Researcher: The target is a chorismate mutase from Eubacteriaceae: MSELDLSEIREEIDRIDRQMIALFQKRLDCVCDVARYKHANGLPIFDETREKAVIAKRQAQVEPEIKAAVGQFMQAVMDTCKLVEADVIDQLEKFH

The starting binder is an antibody Fv: VH: EVQLVESGGGLVKPGGSLKLSCAASGFDFEDNSFSWVRQTPEKRLEWVAMIHRFIGGTYYPDSVKGRFTISRDNAKNTLYLQMSSLRSEDTAMYYCARTFLFLAFDYWGQGTLVTVSS VL: DIQMTQSPASQSASLGESVTITCLASQTVYFFLAWYQQKPGKSPQLLIYAYTSLADGVPSRFSGSGSGTKFSFKISSLQAEDFVSYYCQQGLLPPITFGGGTKLEIK

A model of the two together, with the target as the first chain:
Amino acid sequence: MSELDLSEIREEIDRIDRQMIALFQKRLDCVCDVARYKHANGLPIFDETREKAVIAKRQAQVEPEIKAAVGQFMQAVMDTCKLVEADVIDQLEKFH
Amino acid sequence: EVQLVESGGGLVKPGGSLKLSCAASGFDFEDNSFSWVRQTPEKRLEWVAMIHRFIGGTYYPDSVKGRFTISRDNAKNTLYLQMSSLRSEDTAMYYCARTFLFLAFDYWGQGTLVTVSS
Amino acid sequence: DIQMTQSPASQSASLGESVTITCLASQTVYFFLAWYQQKPGKSPQLLIYAYTSLADGVPSRFSGSGSGTKFSFKISSLQAEDFVSYYCQQGLLPPITFGGGTKLEIK
């Protein structure tokens, strides 16, 4: 009854991963819109102050024991999104 | 079930005006971006307007900029396209479409026909 | 503006065959490419977004591939309902633009 079943655990992780990927795609879509906005208004891609604020805000939403893990997670998500943002802006600059 | 239903198409003379509506149901209207896409008699698909979710930033191609205005009424779950200074080349089937990831369009209405003719 | 050049404009094929439709962008559109199916008298329906991702409910016989400026759309094992029109679309930069379409006809 309380025994772990690796197959069942992996199925649950797979379900969670599908949801995480769907939300990541939505986040990335928003980041692409930010890139278009920044390009249209001549704003810099990177905003270190904004990134630190986002990480701190997400860490405030969780228990102390996992704040460090949430910080690392959010940093990785934002670093990945910044790569796509930079690519989009590079493509936009080839027009002007 | 996601539904988009256009209305307001018809026959109009060059230089005239027409307002299209798109009634949406089955999803959170306010949290979604929308576009108007038209299909010409030659079957070419042409994007003509987009309105972004929440704040409602709007975008247009040069061919309609200044003549067409996209708007939304979040309380009524309705998208609009105000068209003015219509030209014969604006003759098309007009679809409203929900903007999906990466500016794809995942749901389209049935369309409403606009004919601009003398 | 990013121009999308779709080829061929029409294609004949038999049931059970495979076909490939090509879309060329005038500049890189990165991964921002979608494919649509349109049946006569109906509105377009999304098949593929992000150049390879199947929309919900789309059969696996449809697939997309390519990179940057050259994209391919493949239908494996053609079925009767597949003999309709197809369009590509770039979503990188407004104005959002579509290919000219491909009409697939049964031989």

How does it sit?

Modeller: All structures and binding effects here are predictions from modelled interfaces, not measurements. Numbering runs sequentially along the heavy chain (HC), light chain (LC) and target.

The Fv covers two helical stretches. On one, CDR-H3 lays HC L101 against target Q25, K26 and D29, and HC F102 against target L28 and D29. The backbones of LC G91 and L92 hydrogen-bond to target R36. On the other, LC Y30 hydrogen-bonds to target D87, LC F32 reaches target V88, and LC L93 meets target L92 and F95.

Researcher: What does HC F102→Y + HC L103→E + LC L92→H + LC P94→Y do?

Modeller: It comes out behind the start in the prediction. HC F102 loses its fit against target L28 and D29 or keeps it; we cannot tell, because the variant has no reliable pose. The three contacting positions all become more polar, which may weaken their packing.

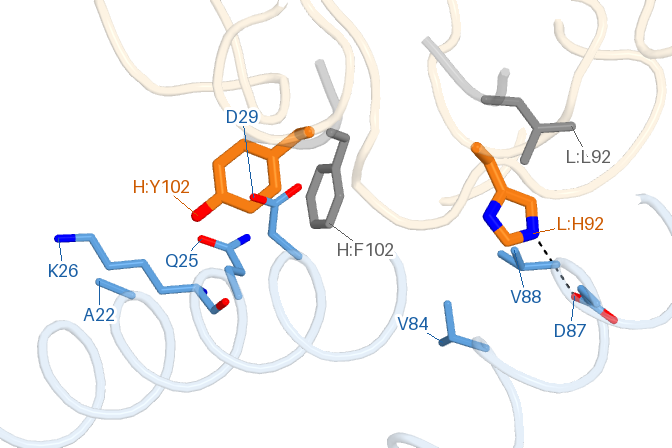
HC F102→Y and LC L92→H near target Q25, D29, D87 and V88, with old side chains gray, new ones orange and target residues blue. Only one of the repeated predictions is pictured each time, with dashes for its possible hydrogen bonds; the discussion ignores those that don't recur across predictions.

Researcher: And HC F102→Y + LC P94→E?

Modeller: This also comes out behind, with its placement uncertain. The added hydroxyl may not suit the greasy spot by target L28. LC P94 has no steady contact, but replacing a proline could loosen CDR-L3.

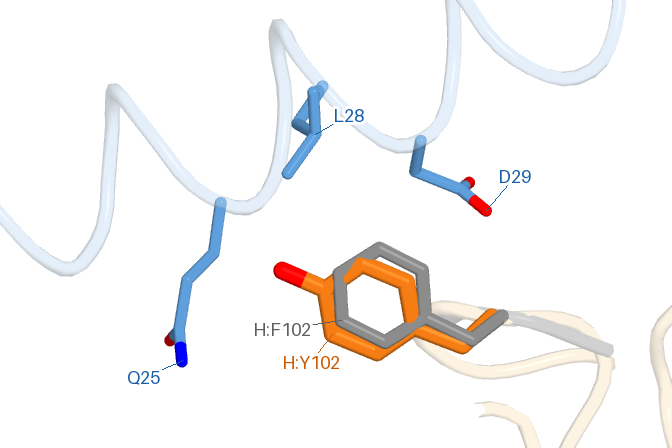
HC F102→Y by target Q25, L28 and D29, with the variant overlaid on the earlier pose.

Researcher: What about HC F100→M + LC Y49→F?

Modeller: The prediction puts it behind, so the start remains the running best. The original residues only graze target D29 and Q25, respectively, and the variant finds no dependable pose. Such light contacts don't explain the loss.

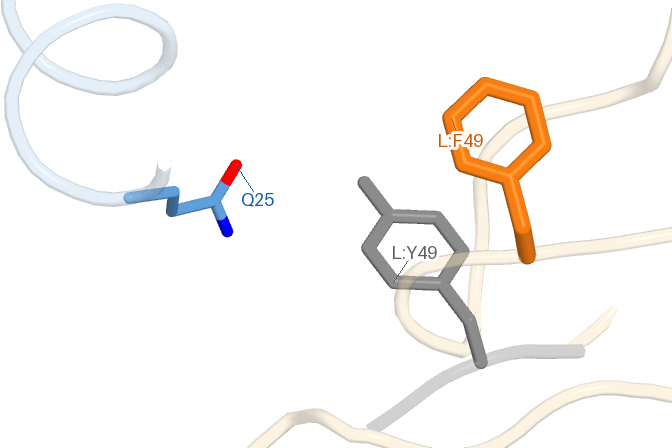
LC Y49→F beside target Q25.

Researcher: How does LC Y30→L + LC L93→V fare?

Modeller: It comes out ahead and becomes the running best. LC L30 gives up tyrosine's hydrogen bond to target D87 but rests against both D87 and Q91. The smaller LC V93 still reaches target L92 and F95. Compact nonpolar side chains seem to suit this helix, though the two effects can't be separated.

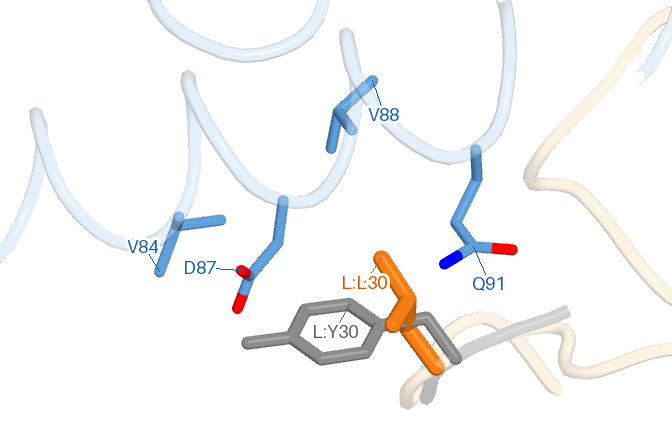
LC Y30→L among target V84, D87, V88 and Q91.

Researcher: From there, LC L30→E + LC F31→V?

Modeller: That lands far behind in the prediction, without a trustworthy pose. Glutamate would put a negative charge beside target D87, where leucine packs, and valine may be too short to replace LC F31 against target V84.

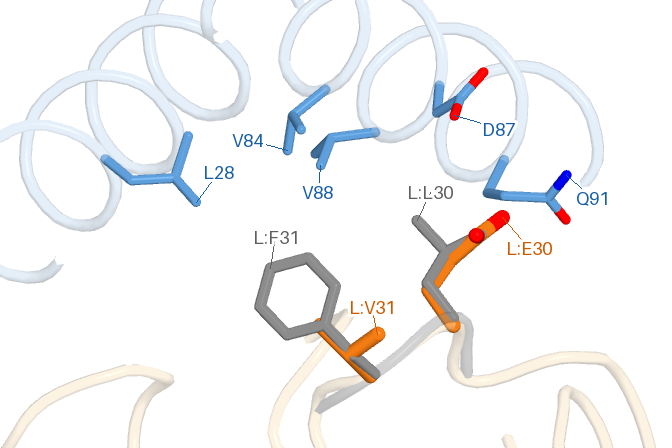
LC L30→E and LC F31→V near target V84, D87 and Q91, superposed on the earlier pose.

Researcher: What happens with HC L103→F + LC F32→S + LC Y49→V + LC G91→P?

Modeller: It comes out far behind, and no clear pose emerges. Serine removes the ring lying against target C32 and V88, while proline may distort the LC backbone that bonds to target R36. Any of the four could contribute.

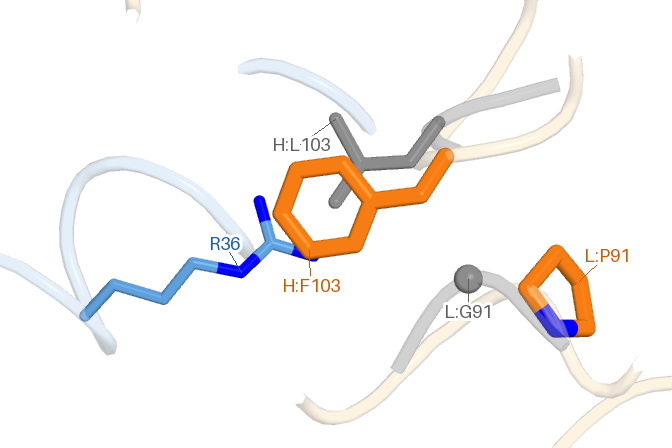
HC L103→F and LC G91→P around target R36.

Researcher: And HC L103→Y + LC T28→V?

Modeller: This pair comes out ahead and is carried forward. HC Y103 keeps leucine's contact with target R36 and adds a hydrogen bond to target D33, so both ring and hydroxyl have partners. LC V28 settles against target Q91, which threonine only brushes in the previous design. Either change could supply the gain.

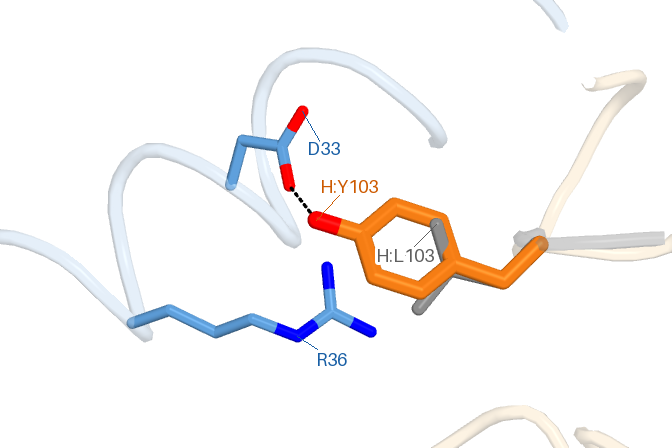
HC L103→Y with target D33 and R36.

Researcher: What of HC F100→Y + HC F102→N + HC Y103→N + LC L92→K?

Modeller: The prediction leaves it far behind, with no settled pose. Asparagines replace the rings that meet target L28 and R36, probably costing packing surface. Lysine also brings a positive charge to a position whose backbone bonds to the positive target R36.

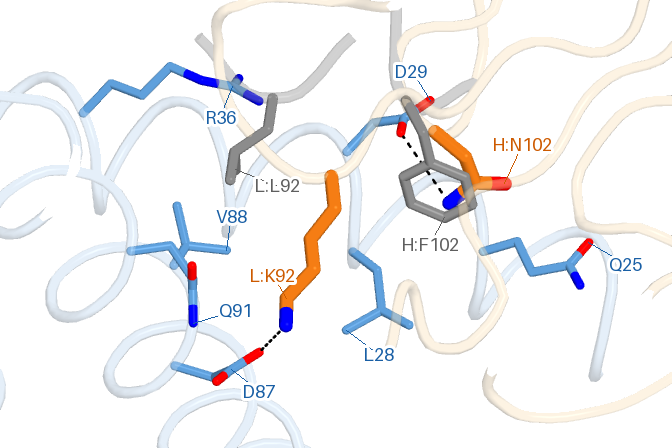
LC L92→K and HC F102→N near target L28, D29, R36 and V88.

Researcher: How about HC F102→L + LC F32→M + LC Y49→Q + LC L92→Y?

Modeller: It falls far behind, and its pose is unresolved. Leucine and methionine keep HC 102 and LC 32 nonpolar, so the flat shape of phenylalanine may matter near target L28 and C32. The other two mutations cloud that inference.

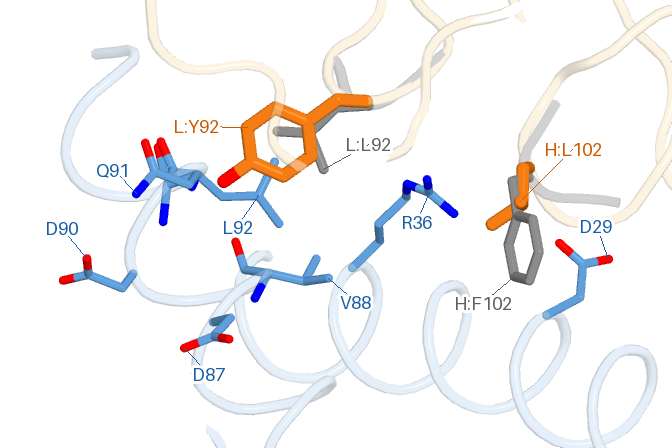
LC L92→Y and HC F102→L near target D29, R36, V88 and Q91, placed on the earlier pose.

Researcher: What does HC I55→G do alone?

Modeller: It comes out ahead, giving a new running best. Neither residue makes steady target contact, but neighbouring HC F54 now meets target C30, and LC V93 regains a lapsed contact with target L92. Glycine's backbone freedom may let CDR-H2 present the phenylalanine better.

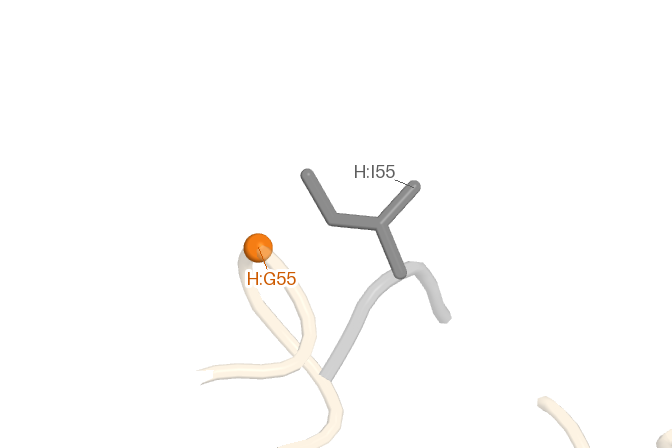
HC I55→G, with the old binder overlaid on the new pose and no target residue close enough to draw.

Researcher: And HC F102→H + LC V28→E + LC L30→Q + LC F31→I?

Modeller: Far behind is the prediction, with no credible placement. Polar groups replace HC F102 by target L28, LC V28 by target Q91, and LC L30 by target V88. Burying them probably costs favourable contact with water, and the ring against target V84 goes too.

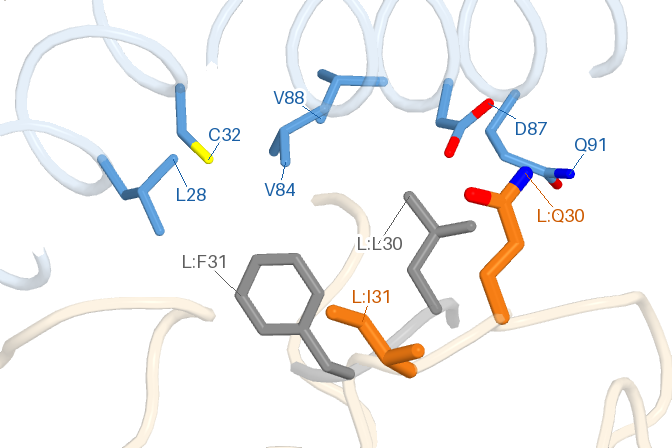
LC L30→Q and LC F31→I near target V84, D87, V88 and Q91.

Researcher: What about HC F100→S + LC L30→K + LC F31→L + LC Y49→D?

Modeller: It comes out far behind. Lysine could in principle pair with target D87, but no reliable pose supports that. The variant gives up leucine's fit against target D87, V88 and Q91 along with three aromatic rings, so the cause stays open.

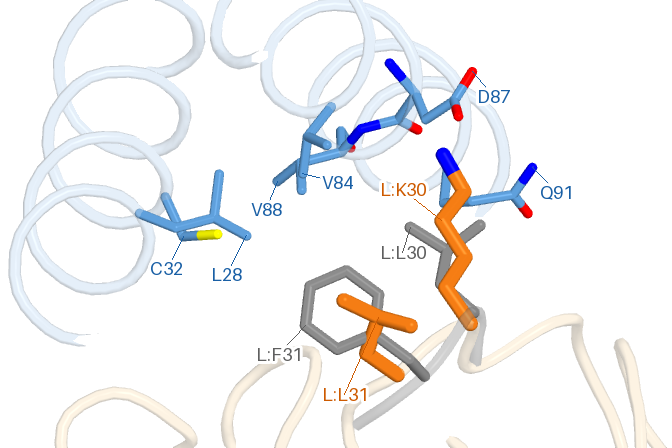
LC L30→K and LC F31→L by target V84, D87 and V88, overlaid on the earlier pose.

Researcher: How does LC V28→L + LC V93→F compare?

Modeller: It ends up far behind in the prediction. LC L28 still touches target Q91, and LC F93 still touches target L92 and F95, so the contacts don't explain it. Both side chains grow, and crowding is one possibility.

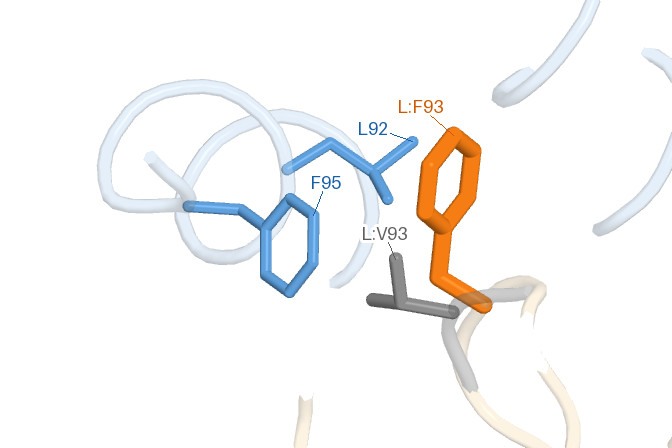
LC V93→F against target L92 and F95.

Researcher: And HC Y103→R + LC F32→L + LC G91→I + LC P94→N?

Modeller: This step comes out far behind. HC R103 forms a salt bridge with target D33 but sits near the like charge of target R36. LC L32 only skims target C32 and V88, where phenylalanine packs. LC I91 keeps the backbone bond, while LC N94 loses proline's faint touch on target F95.

Elsewhere, LC Y49 gains a hydrogen bond to target Q25, but HC H52 loses its bond to target D33 and HC F54 leaves target C30. The losses apparently outweigh the new polar contacts.

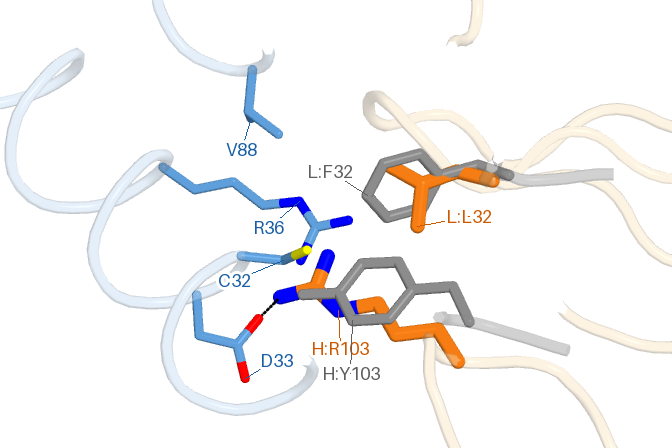
HC Y103→R and LC F32→L with target C32, D33, R36 and V88.

Researcher: What comes of HC A104→S + LC T52→S + LC A55→M + LC I96→L?

Modeller: It comes out ahead, and all four join the running best. None of these positions steadily touches the target, before or after. However, HC F102 trades contact with target Q25 for target C32, and LC Y49 hydrogen-bonds to Q25. The benefit is probably indirect, through how the loops sit.

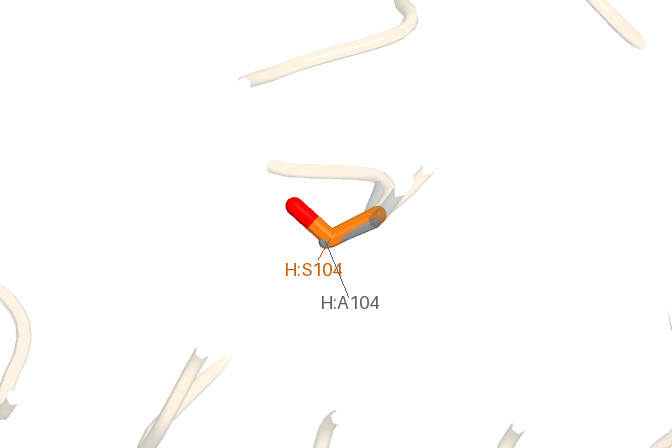
HC A104→S, with no target residue near enough to draw.

Researcher: And LC L92→E + LC V93→W?

Modeller: The prediction places it far behind, with no convincing pose. Target R36 might seem to invite glutamate, but the existing bond there uses the LC backbone. Tryptophan may also be too bulky for valine's place against target L92 and F95.

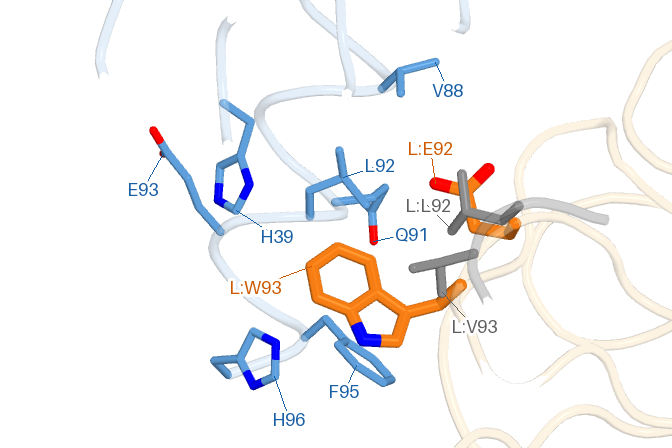
LC V93→W and LC L92→E near target V88, Q91, L92 and F95, superposed on the earlier pose.

Researcher: What about HC N32→D + LC L96→I?

Modeller: It comes out about level, so neither is kept. Both positions lack steady target contact in either design. Undoing the LC 96 mutation appears to cost little, at least in this pairing.

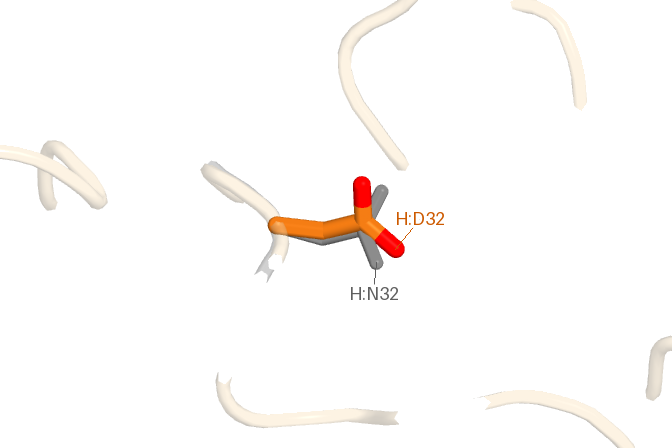
HC N32→D, with no target residue within drawing range.

Researcher: And LC L92→Q by itself?

Modeller: It comes out far behind, although the backbone bond to target R36 survives. The contacts don't explain the drop, but the single mutation shows that this side chain matters in the prediction. Leucine may fit the space near target V88 or support the loop better than a polar amide.

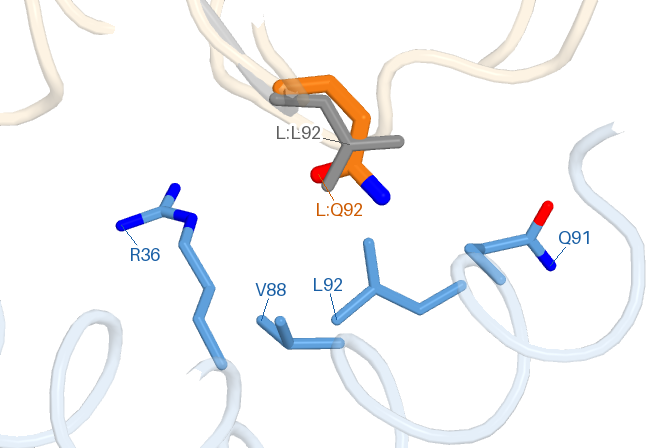
LC L92→Q near target R36, V88, Q91 and L92.

Researcher: Which design is best overall?

Modeller: The one carrying HC I55→G + HC L103→Y + HC A104→S + LC T28→V + LC Y30→L + LC T52→S + LC A55→M + LC L93→V + LC I96→L. It comes out far ahead of the start, with a confidently predicted interface.

Its sequence is: VH: EVQLVESGGGLVKPGGSLKLSCAASGFDFEDNSFSWVRQTPEKRLEWVAMIHRFGGGTYYPDSVKGRFTISRDNAKNTLYLQMSSLRSEDTAMYYCARTFLFYSFDYWGQGTLVTVSS VL: DIQMTQSPASQSASLGESVTITCLASQVVLFFLAWYQQKPGKSPQLLIYAYSSLMDGVPSRFSGSGSGTKFSFKISSLQAEDFVSYYCQQGLVPPLTFGGGTKLEIK

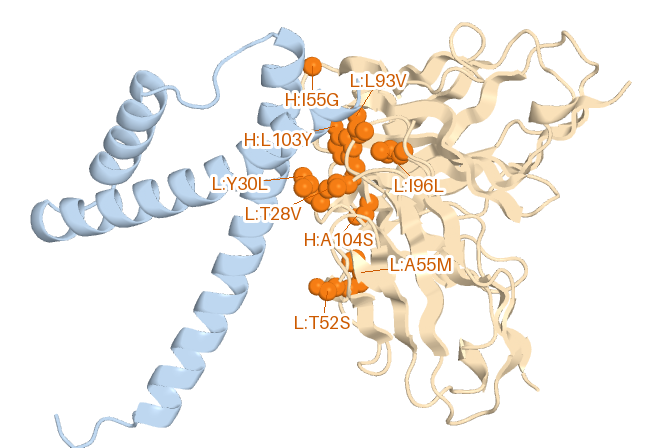
The whole final complex, with the target pale blue, the binder pale orange and side chains that differ from the start as orange spheres.

Researcher: So what does this target want from a binder?

Modeller: The predictions favor close nonpolar packing with well-placed hydrogen bonds. Along target Q25 to R36, that means HC L101 and F102 around target D29, tyrosine at HC 103 spanning target D33 and R36, and HC H52 and LC Y49 bonding to target D33 and Q25. Glycine at HC 55 seems to help HC F54 reach target C30.

Along target V84 to F95, they favor compact aliphatic residues at LC 28, 30 and 93, and phenylalanines at LC 31 and 32. LC G91 and L92 hold target R36 through their backbones, with leucine preferred to glutamine at LC 92.

They disfavor charged or polar replacements at the nonpolar contacts, even beside an opposite charge, as well as large rings at LC 93 and replacing HC F102. Only HC I55→G and LC L92→Q are isolated mutations, so the other preferences are inferred from combinations.